# Fitting an antibody to a glucose-family PTS IIA subunit

How does one antibody cover a greasy patch and a cluster of charges at once? That is the problem posed by this site on the PTS system glucose subfamily IIA subunit from Enterococcus aquimarinus. Methionine, isoleucine, valine and phenylalanine make up one part of it, while arginines, glutamates and threonines make up another. Burying nonpolar surface is generally favorable, but polar groups stripped of water need new partners.

Target sequence: MILFGLKRKETYVAFMAGKVLPLEMVKDPVFSKKIMGDGFAIEPTNGEVVAPCDGEIVTVFPTGHAYGLREKNGREILIHLGIDTVELKGKGFKPFVTEGQKVKAGDRLAEMDLELVKEAGKFTTSMLLFTTGEQVEVLKENQVVEINEKAVIQVK

Starting antibody Fv: VH: QVQLKESGPGLVAPSQSLSITCTVSGFSLDDYYVHWVRQPPGKGLEWLGIIYGEGNTNYDSALMSRLSISKDNSKSQVFLKMNSLQSTDTAMYYCASHYITGPEALHYWGQGTLVTVSA VL: DVLMTQTPLSLPVSLGDQASISCRSSQIFKFLEFILKFEWYLQKPGQSPKLLIYKKFKRASGVPDRFSGSGSGTDFTLKISGVEAEDLGVYYCFQSVGIIKTFGGGTQLEIK

In silico complex, binder last:
């Protein structure tokens, strides 16, 4: 019996389709040094973004590039789409949620126009961070996942 | 009624360890996050660390090698431990808390306990 | 690397004056301004700190309306209209940006 290697099945689904990366590979020290918290990244193959878990939307950035979500157990998650993408001033981002909205895993949050972001000279690498300090094990590092794919990470 | 009270050693010699207990009442430690804050005499407030409802912790980066925060839910107690004390660790030590799904603001404070590090 | 600057360090006033205290978060947090959590605390002599303002601009329960928070981006101001004797003490701002939590250096509000 593996005492410390067995975990309950994770309730988090992939928030985008793409290649799963550990945070240290993100080209921004605020994220890669885990200053905002632990988590993981996806290099997206598609711009559709979904809620990774059940919760309430607590922040929608006016530019549509970042979303704050709070789970019922008090965990808070930041989903940040691209790097330095606040500088696009909303171009290439379409939110589908508003502050206060309750969501379930797989509900549509946003759409990012990957081509527009790349043409503007920005990285499309997107991050999910636990801003309440949970530690994360990345289960599918360097694998390409589908949107809503399960067991990409687990909270330690 | 939410209440917090710190209890510490008062006087501690340099190079020894500090242990302070925050005893809470009126809430479960599973439902509240607890922070530790200190204040050297005549100086400002310094955030030390937090223990979350699930028991994970984060610390001030400058002090993290010397700090440990833990809790015992059955005793309603949170513990601050600091190793390798120096005279500059002389301070009033506070615990403070807030509800896990509420606004992250320090709504409840203990009265503080003074710890003096002197030979 | 200074994460937050609070000014002034000392603010002498006469009773009835308006007082204004400023805090500025590091520019490294500017792109995360919408998740930045910000509060103001008052510590009266011999007492524990007491929450005045949270969620940047919301007064805590029992705080008089002469206290107001304002600001945008990473710049925040606490204003006190008509300072009373009970308002004297040291004011601290406090920020949380993800797992990083920082007090300002403090502002002593004192009689001129």
């Amino acid at each position: 019996m593996i005492l410390f290697g067995l975990k309950r099945k994770e309730t988090y689904v992939a928030f985008m389709a793409g290649k799963v990366l550990p945070l240290e590979m993100v080209k921004d020290p605020v994220f890669s040094k885990k200053i905002m918290g632990d988590g993981f990244a996806i290099e997206p193959t598609n711009g559709e973004v979904v809620a990774p878990c059940d919760g309430e939307i607590v922040t929608v950035f006016p530019t549509g590039h970042a979303y704050g979500l709070r789970e019922k157990n008090g965990r808070e998650i930041l989903i940040h789409l691209g790097i330095d993408t606040v500088e696009l001033k909303g171009k290439g981002f379409k939110p589908f949620v508003t502050e206060g909205q309750k969501v379930k895993a797989g509900d549509r949050l946003a759409e990012m126009d990957l081509e527009l972001v790349k043409e503007a000279g920005k990285f499309t690498t997107s991050m999910l961070l636990f801003t309440t300090g949970e530690q994360v094990e990345v289960l599918k590092e360097n694998q390409v996942v589908e949107i809503n794919e399960k067991a990409v990470i687990q909270v330690k | 009624q939410v209440q917090l009270k710190e209890s510490g050693p008062g006087l501690v010699a340099p190079s020894q360890s500090l242990s302070i207990t925050c005893t809470v009442s009126g809430f479960s430690l599973d439902d509240y996050y607890v922070h530790w804050v200190r204040q050297p005499p005549g100086k400002g407030l310094e955030w030390l660390g937090i223990i979350y409802g699930e028991g994970n912790t984060n610390y001030d980066s400058a002090l993290m090698s010397r700090l440990s925060i833990s809790k015992d839910n059955s005793k309603s107690q949170v513990f601050l431990k600091m190793n390798s004390l120096q005279s500059t660790d002389t301070a009033m030590y506070y615990c403070a808390s807030h509800y896990i799904t509420g606004p992250e603001a320090l709504h409840y404070w203990g009265q503080g306990t003074l710890v003096t590090v002197s030979a | 690397d200074v994460l937050m600057t609070q000014t002034p360090l000392s603010l002498p006033v006469s009773l009835g004056d308006q007082a204004s205290i400023s805090c500025r978060s590091s520019q490294i947090f500017k792109f995360l301004e919408f998740i930045l959590k910000f509060e103001w605390y008052l510590q009266k002599p011999g007492q524990s700190p007491k929450l005045l303002i949270y969620k940047k601009f919301k007064r805590a329960s029992g705080v008089p309306d002469r206290f107001s928070g304002s600001g945008s981006g990473t710049d925040f101001t606490l204003k006190i209209s008509g300072v009373e004797a009970e308002d004297l003490g040291v004011y601290y701002c406090f920020q949380s940006v993800g797992i990083i939590k920082t007090f300002g250096g403090g502002t002593q509000l004192e009689i001129k």

All structures and binding outcomes here come from computed models of the complex, not from measurements. Residues are numbered sequentially along each chain, rather than by an antibody scheme, with VH and VL marking the antibody's heavy and light chains. Each candidate is compared with the baseline, the best design so far.

## 1. VH Asn58Val

What happens when valine replaces a polar amide in CDR-H2?

Prediction: The mutation is neutral, and the baseline stays. Asparagine and valine both only graze target Gly133, so there seems little to gain or lose in this pose.

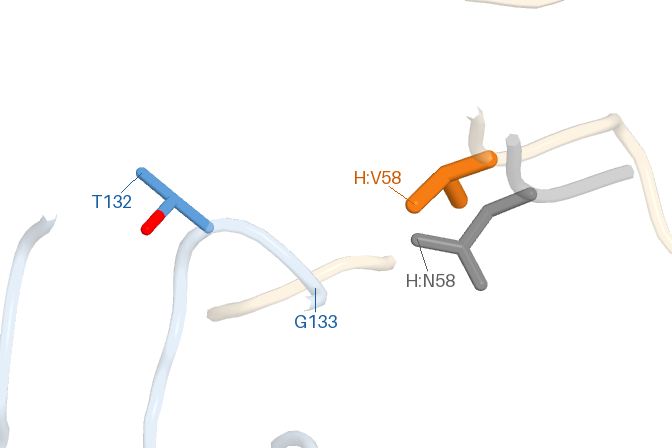
VH Asn58Val, with the old side chain in gray, the new one in orange, and target Thr132 and Gly133 in blue. Each close-up shows one of several predicted models, with close polar atoms joined by dashes; the description keeps to bonds found in a majority of the models.

## 2. VH Glu54His

How does histidine compare with glutamate in CDR-H2?

Prediction: Affinity is essentially unchanged, so glutamate remains. VH Glu54 forms a salt bridge with target Arg75 but also sits near the negative charge of target Glu134. Histidine gives up both and hydrogen-bonds to Glu134, plausibly an even trade.

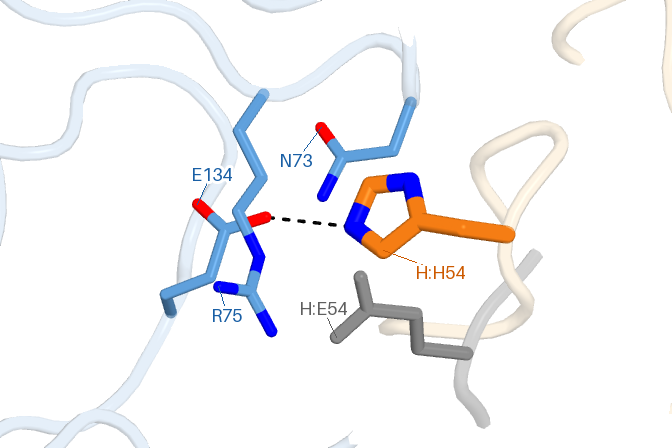
VH Glu54His with target Asn73, Arg75 and Glu134.

## 3. VL Val97Trp

What does a much larger side chain do in CDR-L3?

Prediction: Affinity increases, and this candidate becomes the baseline. Valine packs against target Met36, whereas tryptophan only brushes it, so the local contact does not explain the gain.

Elsewhere, VH Glu54 now meets target Asn73, VH Asn56 hydrogen-bonds to the backbone of target Thr132, and VL Lys30 rests against target Asp84. Meanwhile, VL Ile35 leaves target Leu78, and VL Ile100 leaves target Ile35. The bulky ring may help by changing how the antibody sits.

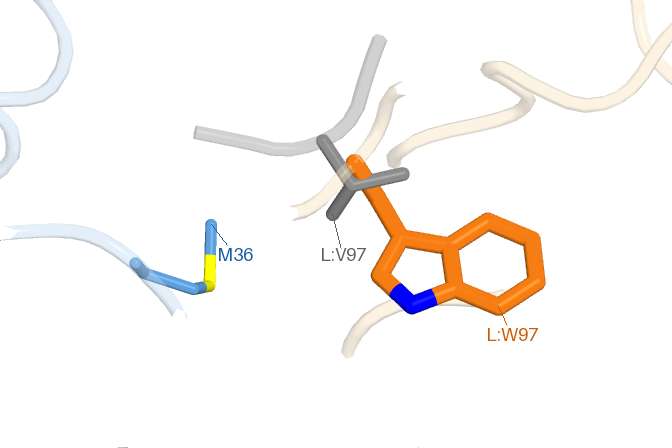
VL Val97Trp beside target Met36.

## 4. VL Gln27Arg

What follows from adding a positive charge to CDR-L1?

Prediction: The mutation is deleterious and is dropped. Arginine lies against target Ile35, as glutamine does. However, VL Lys30 loses its salt bridge to target Glu87, and VH Glu104 comes near the like-charged target Glu76. The cost may therefore be indirect.

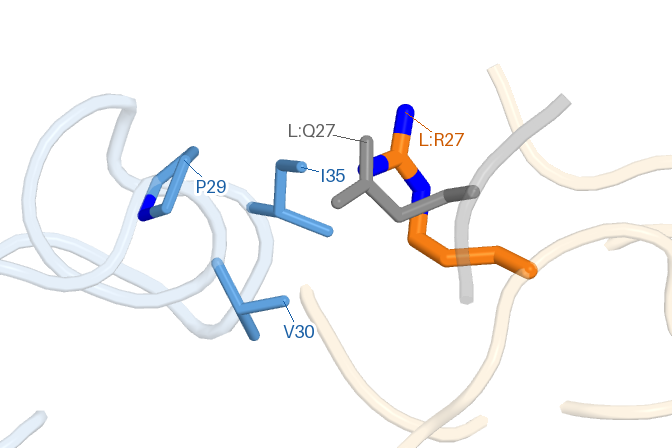
VL Gln27Arg with target Pro29, Val30 and Ile35.

## 5. VH Tyr52Asp

What if a short acid takes the place of an aromatic ring in CDR-H2?

Prediction: Affinity decreases sharply, and tyrosine stays. VH Tyr52 packs against target Thr132, while the aspartate variant cannot be placed reliably on the target. Losing the ring's packing surface is a reasonable explanation, though the new contacts are unknown.

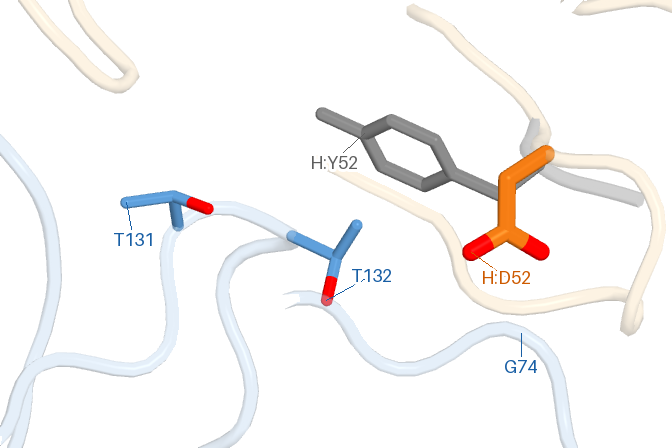
VH Tyr52Asp laid onto the baseline's pose, with target Gly74, Thr131 and Thr132.

## 6. VL Phe31Leu

How does leucine compare with phenylalanine in CDR-L1?

Prediction: This swap is deleterious, so the baseline holds. VL Phe31 nestles among target Phe31, Met36, His80 and Val86, but leucine finds no consistent partner. Both side chains are nonpolar, which suggests that hydrophobicity alone does not ensure a fit to this patch.

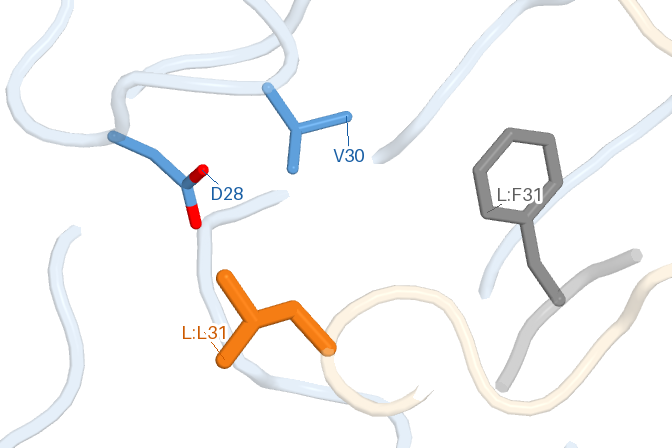
VL Phe31Leu, with the old binder laid onto the new pose, near target Asp28 and Val30.

## 7. VH Tyr52Trp

What is the effect of a larger aromatic at VH position 52?

Prediction: Affinity decreases, and the mutation is discarded. Tryptophan preserves the packing against target Thr132 and hydrogen-bonds to its backbone, yet the salt bridge from VL Lys30 to target Glu87 disappears. Accommodating the larger ring may disturb the interface elsewhere.

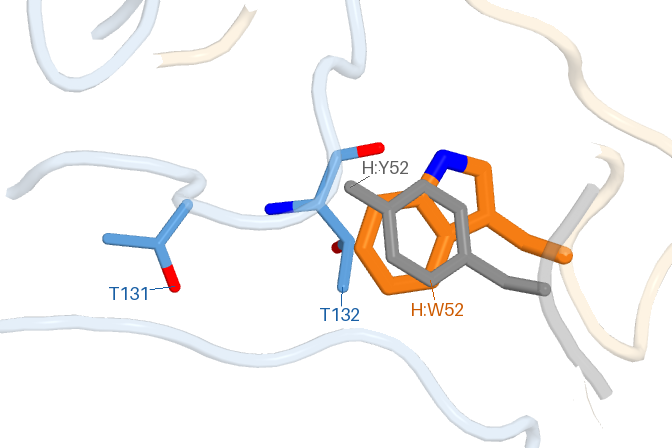
VH Tyr52Trp beside target Thr131 and Thr132.

## 8. VH Ile100Thr

What does a smaller, more polar side chain do in CDR-H3?

Prediction: The effect is deleterious, and isoleucine is retained. Either residue makes only glancing contact with target Arg70. The visible difference is at VL Lys30, which loses both its packing against target Asp84 and its salt bridge to target Glu87. Those losses may account for the result.

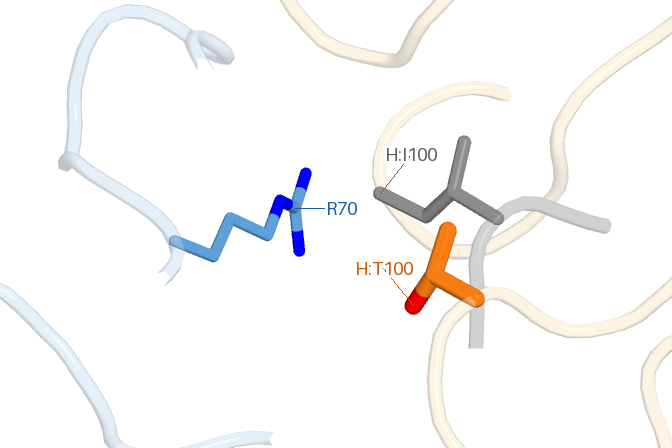
VH Ile100Thr beside target Arg70.

## 9. VH Asn58Val

How does this mutation fare on a baseline that carries VL Trp97?

Prediction: Here it is beneficial, and it joins the baseline. Asparagine now hydrogen-bonds to the backbone of target Thr132, while valine only skims target Thr132 and Gly133. VH Glu104 also moves near the negative target Glu76.

These contacts do not explain the gain. Still, the contrast with candidate 1 suggests that a mutation's effect can depend on its background.

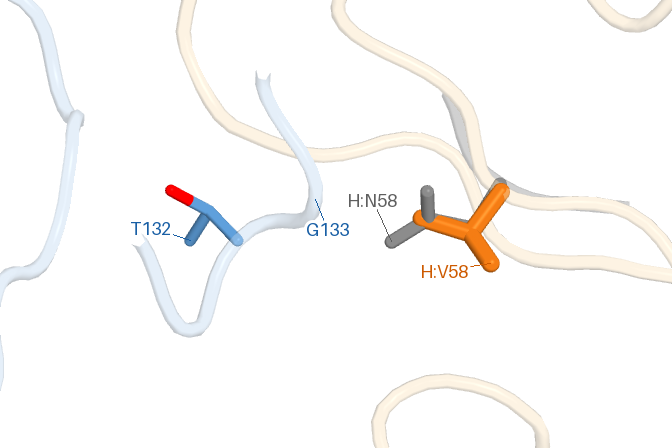
VH Asn58Val with target Thr132 and Gly133.

## 10. VH Glu54Trp

What happens when a broad ring replaces the acid at VH position 54?

Prediction: The change is neutral and is not carried forward. In this baseline, glutamate rests against target Asn73. Tryptophan spreads over target Gly74, Arg75 and Thr132 and hydrogen-bonds to target Glu134. The cost of shielding this polar surface from water may offset the wider contact.

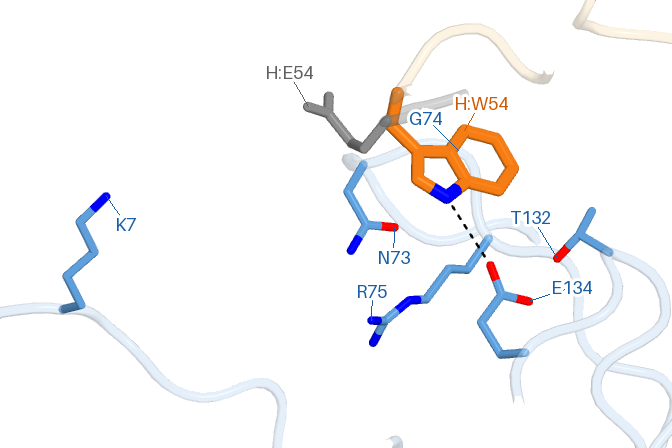
VH Glu54Trp among target Lys7, Asn73, Gly74, Arg75, Thr132 and Glu134.

## 11. VL Gln27Leu

How does a nonpolar residue fare at VL position 27?

Prediction: Affinity holds about level, and glutamine stays. Both side chains lean on target Ile35, so glutamine's methylene groups may already provide the packing available here.

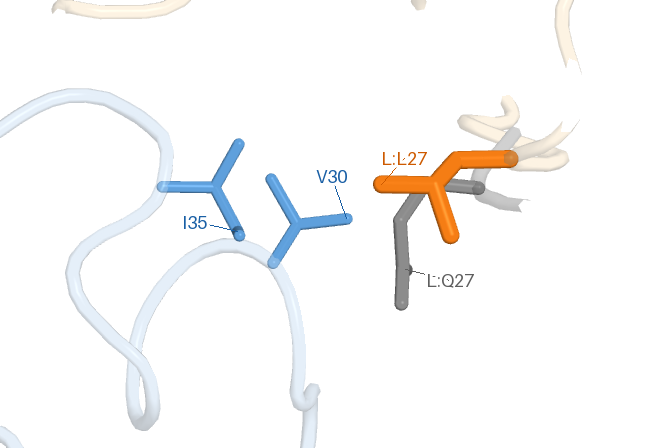
VL Gln27Leu beside target Val30 and Ile35.

## 12. VH Tyr52Phe

What comes of removing just the tyrosine hydroxyl?

Prediction: The mutation is strongly deleterious and is set aside. Both rings pack against target Thr132, so packing does not explain the drop. VH Tyr52 hydrogen-bonds to the target backbone in the starting model, hinting at a role for the hydroxyl, although that bond is not evident in the current baseline.

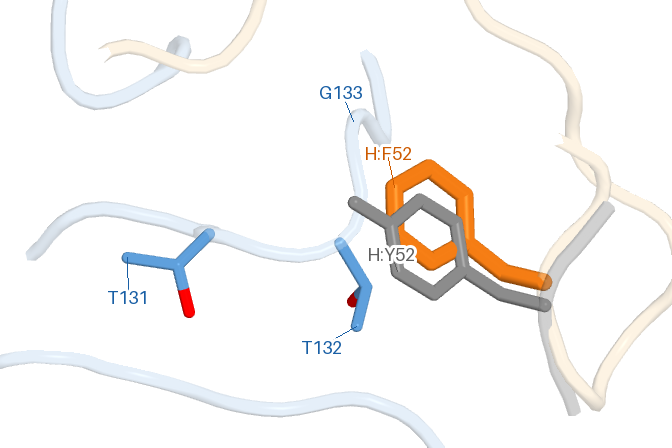
VH Tyr52Phe with target Thr131, Thr132 and Gly133.

## 13. VH Glu54Ser

What does a small, uncharged side chain do at VH position 54?

Prediction: Affinity increases, making this candidate the baseline. Glutamate's contact with target Asn73 gives way to serine's with target Gly74. In addition, VH Tyr33 now packs against target Glu76, and VH Ile100 against target Arg70. Serine may let the heavy-chain loops settle closer than glutamate, histidine or tryptophan allows.

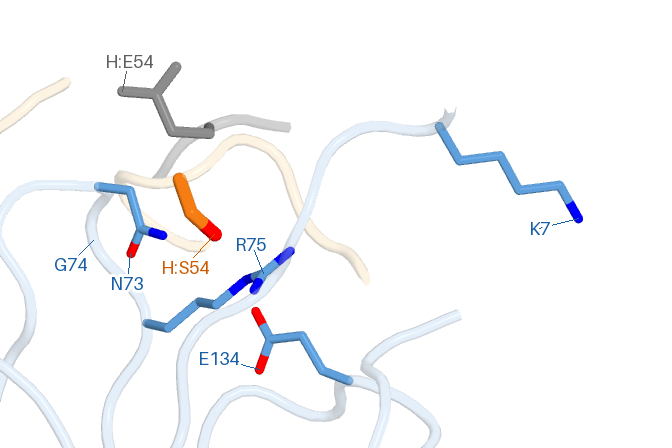
VH Glu54Ser among target Lys7, Asn73, Gly74, Arg75 and Glu134.

## 14. VL Phe31Val

How does a compact, branched residue compare with the ring at VL position 31?

Prediction: The mutation is neutral, and phenylalanine remains. In this baseline the ring contacts target Val30 and Phe31, whereas valine contacts target Met36. Unlike leucine earlier, valine keeps a nonpolar partner. That may be why it is tolerated, though the two are tested on different baselines.

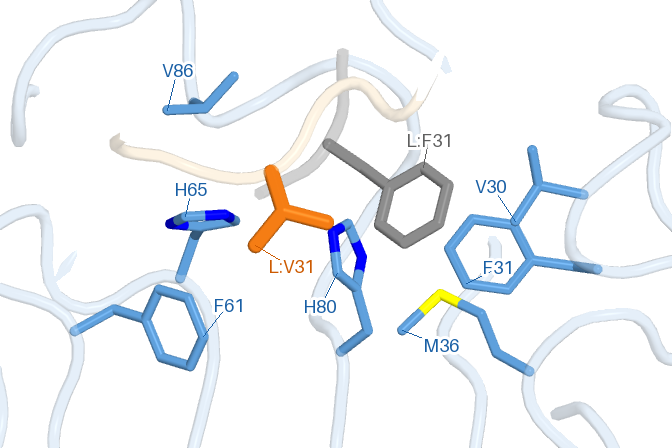
VL Phe31Val with target Val30, Phe31, Met36, Phe61, His65, His80 and Val86.

## What this target wants

The best design is candidate 13, which combines VL Val97Trp, VH Asn58Val and VH Glu54Ser. Its predicted binding is far better than the starting antibody's, and its interface is modelled with confidence.

Final sequence: VH: QVQLKESGPGLVAPSQSLSITCTVSGFSLDDYYVHWVRQPPGKGLEWLGIIYGSGNTVYDSALMSRLSISKDNSKSQVFLKMNSLQSTDTAMYYCASHYITGPEALHYWGQGTLVTVSA VL: DVLMTQTPLSLPVSLGDQASISCRSSQIFKFLEFILKFEWYLQKPGQSPKLLIYKKFKRASGVPDRFSGSGSGTDFTLKISGVEAEDLGVYYCFQSWGIIKTFGGGTQLEIK

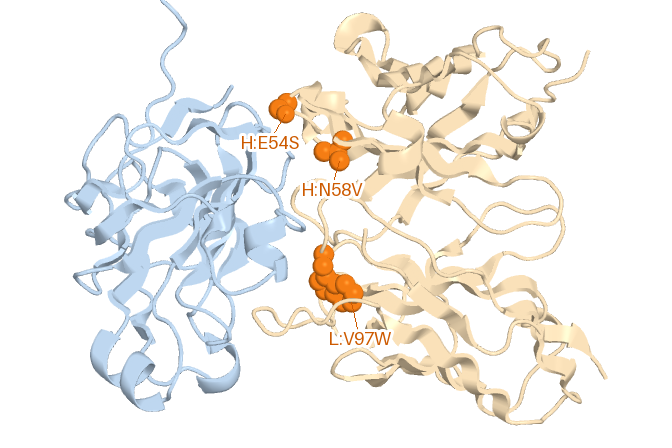
The final complex, with the target in pale blue, the binder in pale orange, and side chains that differ from the start as orange spheres.

For the target's hydrophobic patch, the predictions favor a largely nonpolar light-chain surface. VL Phe29 and Phe31 together cover target Val30, Phe31, Ile35 and Met36, while VL Leu32 and Leu36 meet target Phe61. VL Ile99 packs against target Met36 and makes a backbone hydrogen bond with target Ile35. The models also favor keeping VL Lys30 paired with an acid, which is target Asp84 in the final design.

On the polar side, they favor hydrogen bonds: VH Tyr33 to target Glu76, VH Tyr52 to the backbone of target Thr131, and VH Asn56 to that of target Thr132. Tyrosine at VH 52 is the clearest preference, since aspartate, phenylalanine and tryptophan all lower predicted affinity. Small serine is preferred at VH 54, and isoleucine over threonine at VH 100.

The predictions argue against arginine at VL 27 and leucine at VL 31, while tolerating leucine at the former and valine at the latter. They favor tryptophan at VL 97 and, alongside it, valine at VH 58, although neither makes much direct contact, so each mutation is best judged across the whole interface.